Shaping a nanobody against an ACT domain

A lone tryptophan stands out among the strands of the target, an ACT domain-containing protein from Phenylobacterium. Around it lies a surface that mixes leucines and valines with arginines and glutamates. The binder is a nanobody of 124 residues. Every structure and binding outcome described here is computed, not measured.

Target: MAESAPSPRRTFLLETAPEADALLRVLAPFAALGARILALEAREAQGRTSIRIEAEGVGGEAGDHLAERLRRLPFVMQVGVVWRLEAAT

Starting nanobody: QVQLQESGGGLVQAGGSLRLSCAASEHISDRYRDGWFRQAPGKEREFVAAISWSGRITYYADSVKGRFTISRDNAKRTQYLQMSSLKPEDTAVYYCAAFNEHWFVVYSDDYDYWGQGTQVTVSS

In silico complex, binder last:
Amino acid sequence: MAESAPSPRRTFLLETAPEADALLRVLAPFAALGARILALEAREAQGRTSIRIEAEGVGGEAGDHLAERLRRLPFVMQVGVVWRLEAAT
Amino acid sequence: QVQLQESGGGLVQAGGSLRLSCAASEHISDRYRDGWFRQAPGKEREFVAAISWSGRITYYADSVKGRFTISRDNAKRTQYLQMSSLKPEDTAVYYCAAFNEHWFVVYSDDYDYWGQGTQVTVSS
């Protein structure tokens, strides 16, 4: 059996060009959907900015639509959407 | 030097199951996360699943959620990807990897470890 359904917590993994306002522009679509951001990490390496966002309220179709909006941002190179589970011991 | 070796790939009918294994030749640092990526012809490599060193936290791509399960056996330095309910869209070369997560960019020459890949083909 799959783990009991976690709250709709999705992890968005982005690779972007290293622009000064990349993080702010990435966050705007989350705010527009009313997504609750639980964690945010960003790092720069090898001429790219990697951004990891964990959010609630973006399950199912809403999360898919958000990922498509992010992919259309001109400085965004890649968007992965994952879900995070904590396994029972 | 760490080497990762995948095994368990092959041809399987849609709806079938496969279990991939990834063995490491030696210990990889606790700072690394183990995972799987896949690449279909003409497409970019995409994330499939990842697991924390402790095994308590797992991550899955939406496309495999509920169908794939990642696990690890630290004593054997091996991680596993159990694939179920396979679809033709899962056809790809599967790579195991160990990530070097950087919270800040200090030096650009840090190295992530990758396996050579194993082919998974799902026929309809």

Residues are numbered sequentially along each chain, not by an antibody scheme. Each variant is built on, and compared with, the working design, meaning the best so far. At first this is the starting nanobody, which the model cannot place on the target with confidence.

In the F104→Y + S108→N + D110→E variant, the binder's predicted hold on the target is weaker. These changes in CDR3, the third binding loop, add a hydroxyl to a ring, replace a hydroxyl with an amide and lengthen an acid. The placement is uncertain before and after, so no contact explains the loss.

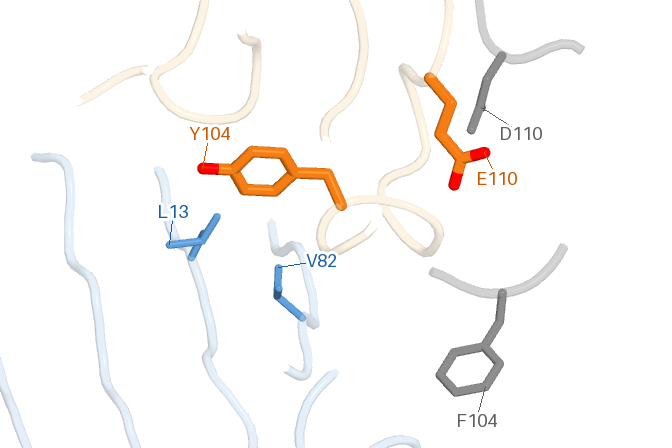
F104→Y and D110→E near target L13 and V82, with the old binder laid onto the new pose; old side chains are gray, new ones orange and target residues blue. Throughout, dashed lines are the polar contacts of just the one model drawn; a bond that most other predictions lack is treated as absent in the text.

Relative to the starting design, R56→G + D110→S makes the modelled interaction weaker. The pair removes a positive side chain from CDR2 and a negative one from CDR3. Again no dependable pose emerges, and neither change can be blamed individually.

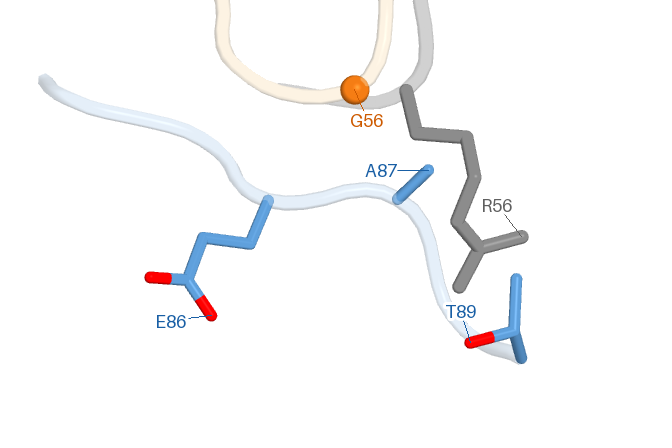
R56→G beside target E86, A87 and T89.

For Y107→F, the prediction is a gain in binding. The binder now settles into a defined pose, with F107 of CDR3 lying against target L13, E15, Q78, V79 and G80. Glycine has no side chain, so G80 plausibly leaves room for a flat ring, and removing the hydroxyl may spare the cost of burying a polar group there. This variant becomes the working design.

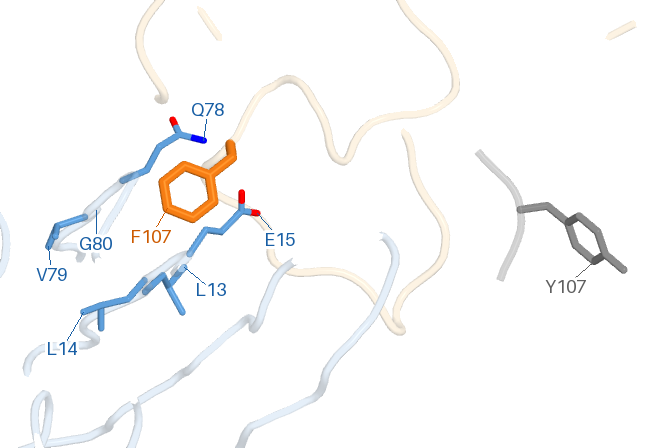
Y107→F among target L13, L14, E15, Q78, V79 and G80, with the old binder laid onto the new pose.

With D30→S + F107→Y included, the binder is expected to underperform the working design. Position 30 in CDR1 makes no lasting contact with either side chain. The restored tyrosine hydrogen-bonds to the backbone of target L13, but of the former packing it keeps only that against Q78, and binder D110 loses its salt bridge to target R48. A hydrogen bond appears to be poor compensation for a well-seated ring. F107 stays.

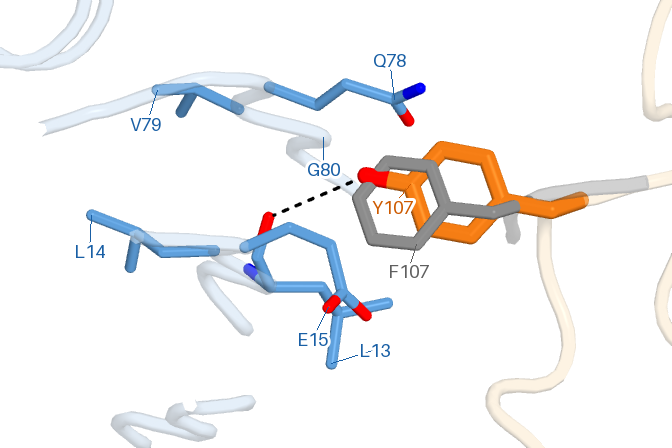
F107→Y among target L13, L14, E15, Q78, V79 and G80.

D110→E is likely, by the prediction, to be detrimental to binding. Binder D110 in CDR3 occupies a mixed environment, paired with target R48 but close to the like charge of target E15. With the acid one carbon longer, the pose becomes uncertain. Extra reach may upset that balance, although no reliable structure shows how.

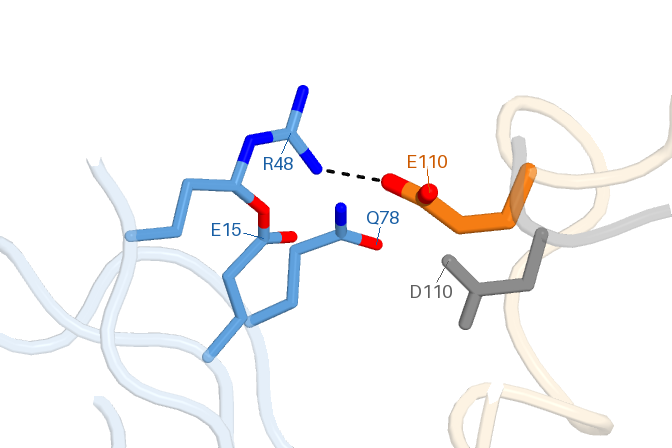
D110→E near target E15, R48 and Q78.

In the Y59→I variant, the computed hold on the target is weaker. Y59 of CDR2 both rests against target R84 and hydrogen-bonds to it. Isoleucine offers neither a flat face nor a hydroxyl, and the binder no longer has a clear placement. Tyrosine, which seems well matched to the arginine, is retained.

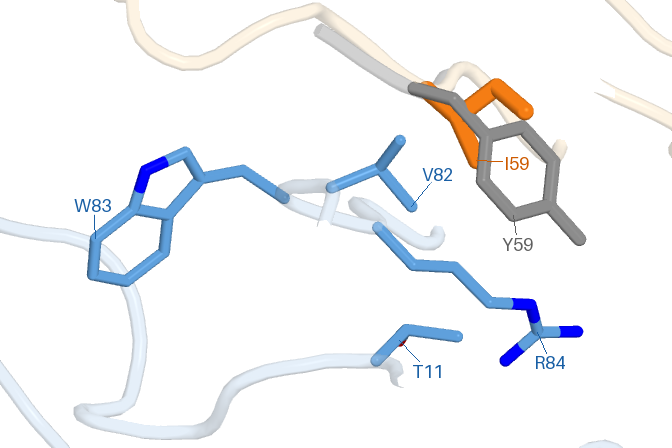
Y59→I near target T11, V82, W83 and R84.

Compared with the working design, R56→L leaves the predicted interaction about as strong. This CDR2 position keeps its backbone-to-backbone hydrogen bond with target A87. The arginine's additional bond to that backbone disappears, as does the packing of binder I57 on target E86, at little apparent cost. The main chain may matter more here than the side chain. With nothing gained, R56 remains.

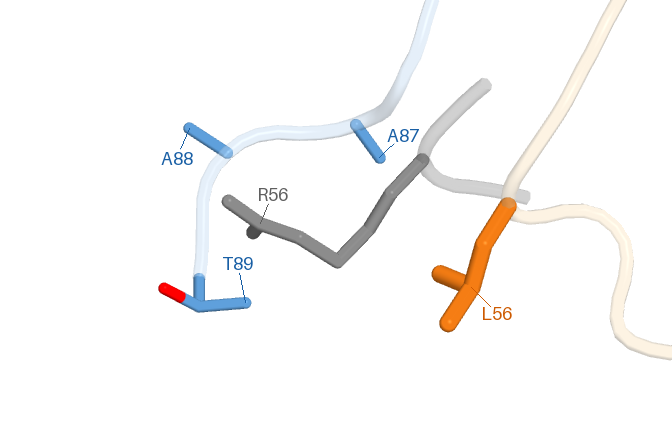
R56→L beside target A87, A88 and T89.

The modelled result of V106→L + F107→Y is a loss. In the working design these CDR3 neighbors cover a largely nonpolar patch, V106 touching target L13 and V82 while F107 lies over G80. The variant cannot be placed reliably. Leucine may crowd the patch, but the tyrosine, already unfavorable on its own, could account for the result.

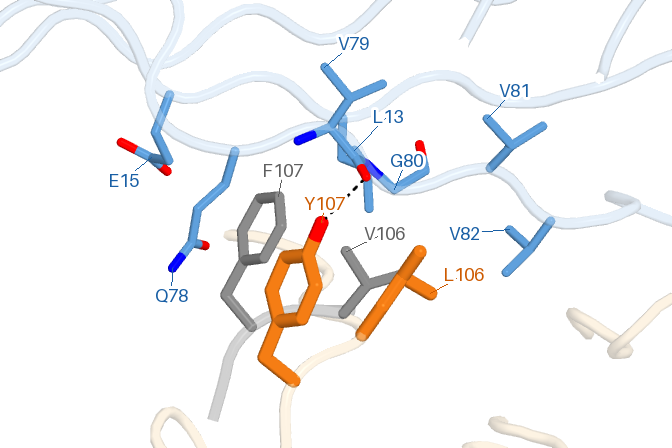
V106→L and F107→Y near target L13, E15, Q78 and V79 through V82.

Carrying S52→N + H102→D + W103→L, the binder is predicted to outbind the working design. Position 52 in CDR2 still has no persistent contact. In CDR3, D102 forms a salt bridge with target R43, where histidine had no steady partner. W103 only grazed R43, and the smaller L103 brushes target A45 and S50 instead. Binder Y59 also gains packing on target L13. The new charge pair is a plausible contributor, but the changes are not tested separately, and all three enter the working design.

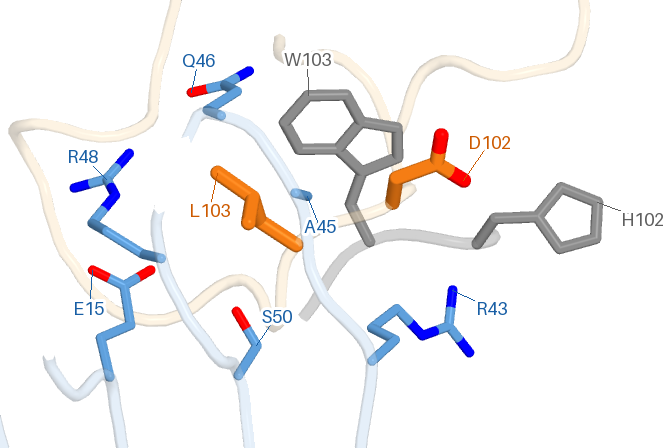
H102→D and W103→L near target E15, R43, A45, Q46, R48 and S50.

Y59→R + L103→F is likely to be strongly detrimental to predicted binding. The first change replaces a ring lying on target L13 and R84 with a positive charge, which R84 could repel. The second puts more bulk where leucine only lightly meets target A45 and S50. No trustworthy pose remains, so either or both may be responsible.

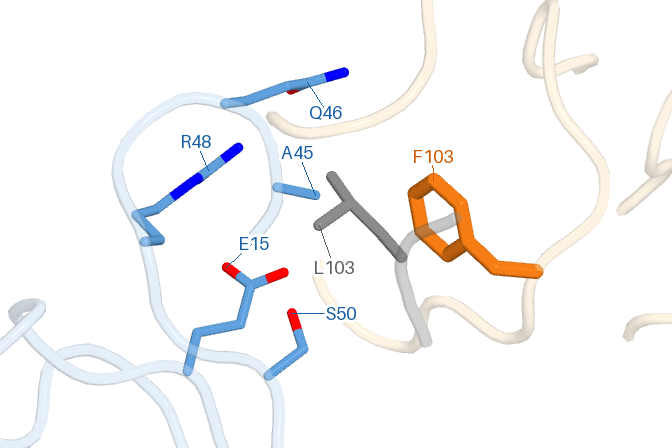
L103→F near target E15, A45, Q46, R48 and S50, with the variant laid onto the earlier design's pose.

In the E101→N variant, the binder's expected grip is weaker. E101 of CDR3 has no stable contact at this stage, whereas the asparagine hydrogen-bonds to target Q46. Elsewhere, however, a salt bridge between binder R56 and target E86 is lost. The local contacts do not explain the decline; possibly a negative charge is useful near target R43 and R48 even without a fixed partner.

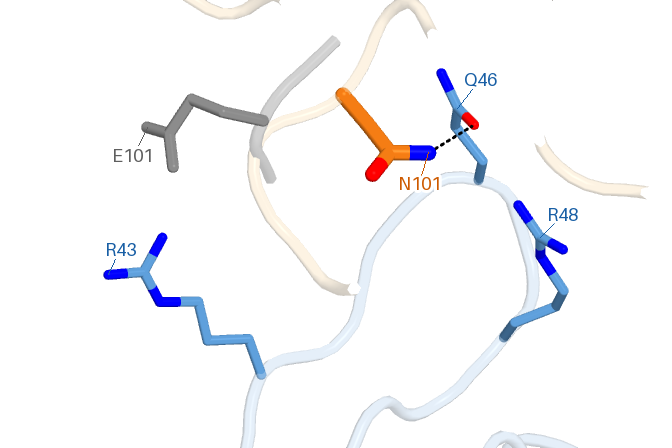
E101→N near target R43, Q46 and R48.

Against the same working design, E101→N + V106→A + D110→E makes the computed interaction weaker. N101 now hydrogen-bonds to target R43, and E110 reproduces the aspartate's situation, bridged to target R48 and close to E15. Alanine scarcely reaches target L13 and V82, which valine covered, and binder Y59 loses L13 too. Thinner nonpolar packing is a reasonable explanation, but the other two changes have each been unfavorable alone.

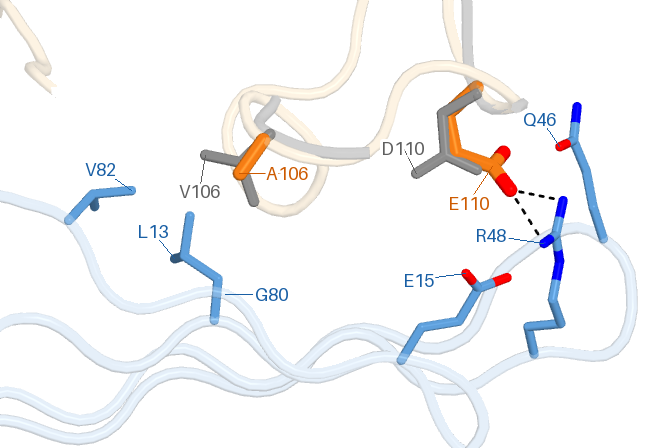
V106→A and D110→E near target L13, E15, Q46, R48, G80 and V82.

For F104→G + D110→K, the prediction is a large gain. Reversing the charge at binder position 110 turns a likely repulsion from target E15 into a salt bridge, with the lysine also packing against that glutamate. Target R48 finds a new partner in binder D109. Meanwhile, F104 gives up extensive packing on target L13, E41, S50, I51 and R52, and the glycine merely skims E15. Binder L103 now packs on target E41, while binder Y59 loses L13.

Glycine may let CDR3 rearrange so that leucine occupies part of the space the ring leaves. Better charge matching and a better loop fit could both contribute, and their shares cannot be separated. Both changes join the working design.

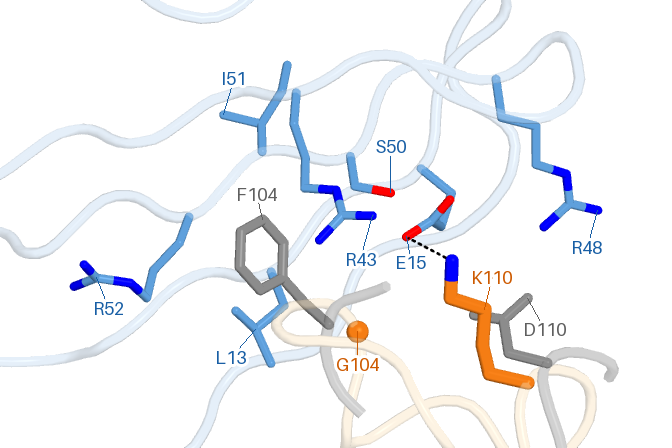
F104→G and D110→K near target L13, E15, R43, R48, S50, I51 and R52.

With F99→G + D109→E + K110→E in place, the binder is expected to fall far short of the working design. Position 99 in CDR3 has no steady target contact in either form, though losing its ring could alter the loop. E109 keeps the aspartate's hydrogen bond to target Q78 but not its salt bridge to R48. E110 puts a negative charge back beside target E15, and binder D102 now lies near another acid, target E41. The loss of charge complementarity probably contributes.

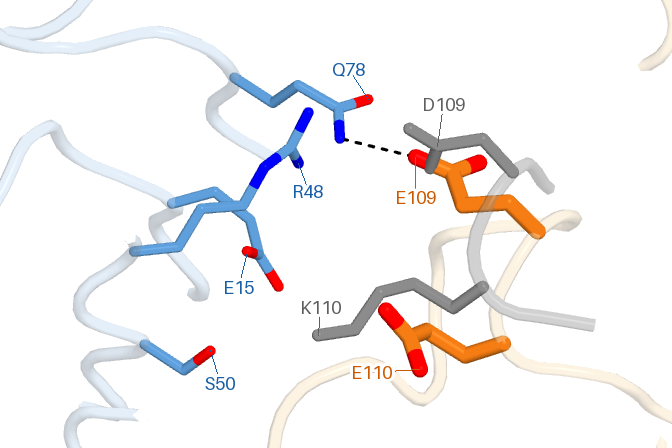
D109→E and K110→E near target E15, R48, S50 and Q78.

T58→D + V105→T + D109→E is likely to be highly detrimental to modelled binding. T58 of CDR2 pairs its backbone with that of target L85, an extended arrangement that threonine generally suits better than aspartate. V105 of CDR3, only lightly touching target L13, becomes more polar, and the acid serving target R48 and Q78 grows longer. The pose becomes unreliable, leaving the cause unresolved.

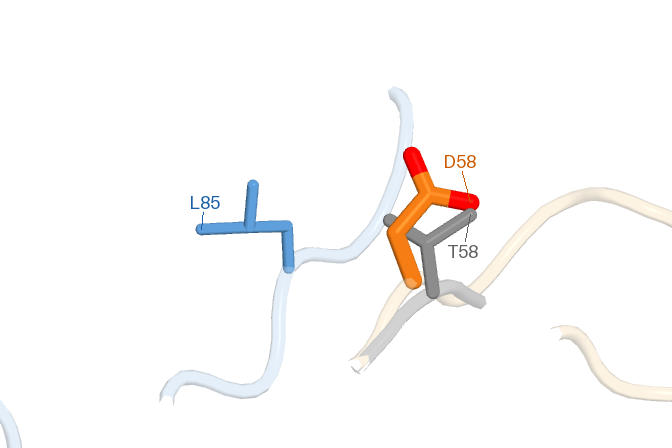
T58→D beside target L85, with the variant laid onto the earlier design's pose.

In the I57→M + E101→H + V106→R variant, the predicted hold is far weaker, and the model finds no convincing placement. Each change disturbs an existing contact. Branched I57 of CDR2, lying against target R84 and E86, becomes a more flexible methionine. E101, which in this working design forms a salt bridge with target R43, loses its negative charge. V106 gives way to a long, charged side chain at nonpolar target L13 and V82. Any of these could be costly.

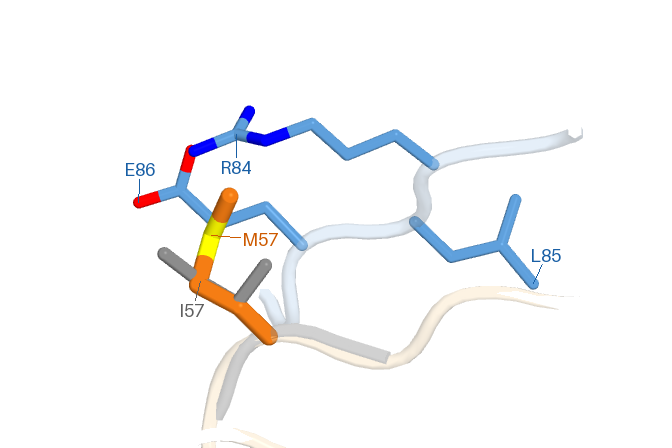
I57→M near target R84, L85 and E86, with the variant laid onto the earlier design's pose.

Relative to the working design, E101→N + D109→E makes the expected interaction much weaker. The pair neutralizes the partner of target R43 and lengthens the partner of target R48 and Q78, and the binder's position becomes uncertain. Both acids may help secure CDR3. Every variant containing D109→E fares badly, but that change never appears alone.

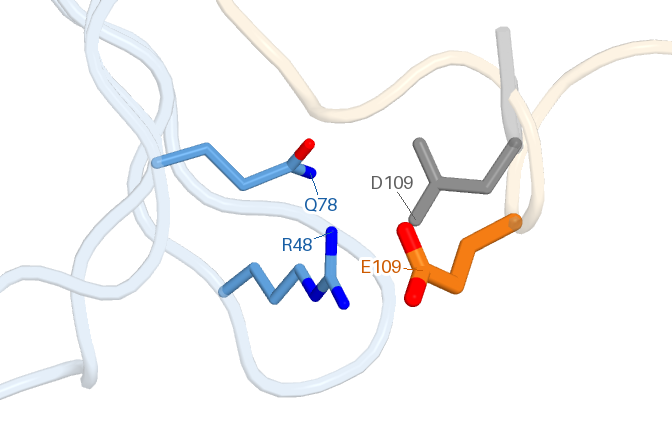
D109→E near target R48 and Q78, with the variant laid onto the earlier design's pose.

The best design overall therefore carries S52→N + H102→D + W103→L + F104→G + Y107→F + D110→K. It is predicted to bind far better than the starting nanobody, with a confidently modelled interface.

Final nanobody: QVQLQESGGGLVQAGGSLRLSCAASEHISDRYRDGWFRQAPGKEREFVAAINWSGRITYYADSVKGRFTISRDNAKRTQYLQMSSLKPEDTAVYYCAAFNEDLGVVFSDKYDYWGQGTQVTVSS

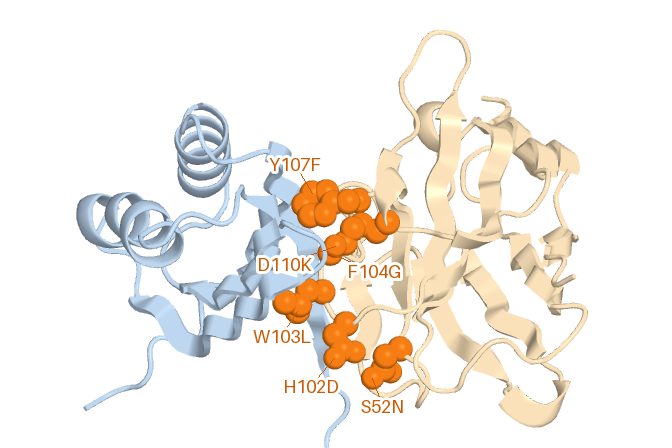
The whole final complex, with the target pale blue, the binder pale orange and side chains that differ from the start as orange spheres.

On this target, the predictions favor nonpolar cover for the central strands. Binder position 107 prefers phenylalanine to tyrosine over target G80 and its neighbors, and V106 suits target L13 and V82, the latter also touched by framework F47. L103 lies against target E41, R43, S50 and R52, next to a glycine at binder position 104. Around this packing, the favored charges complement the target's: binder K110 for E15, D109 for R48 and E101 for R43.

Along the target's final stretch, the models favor backbone pairing of binder residues 56, 58 and 60 with target A87, L85 and W83, respectively. Binder I57 and Y59 pack on target R84, and the tyrosine is worth keeping, while position 56 tolerates leucine. Framework D62 and K65 meet the target's tryptophan, and D62 also pairs with target R10 despite lying near target D64, though these framework positions are untested.

The predictions argue against a hydroxyl on the ring at binder position 107, an acid facing target E15, and removal of the charge at binder position 101. With less certainty, since the evidence comes from combined changes, they also discourage lengthening binder D109 or replacing binder V106 with a smaller, larger or charged residue.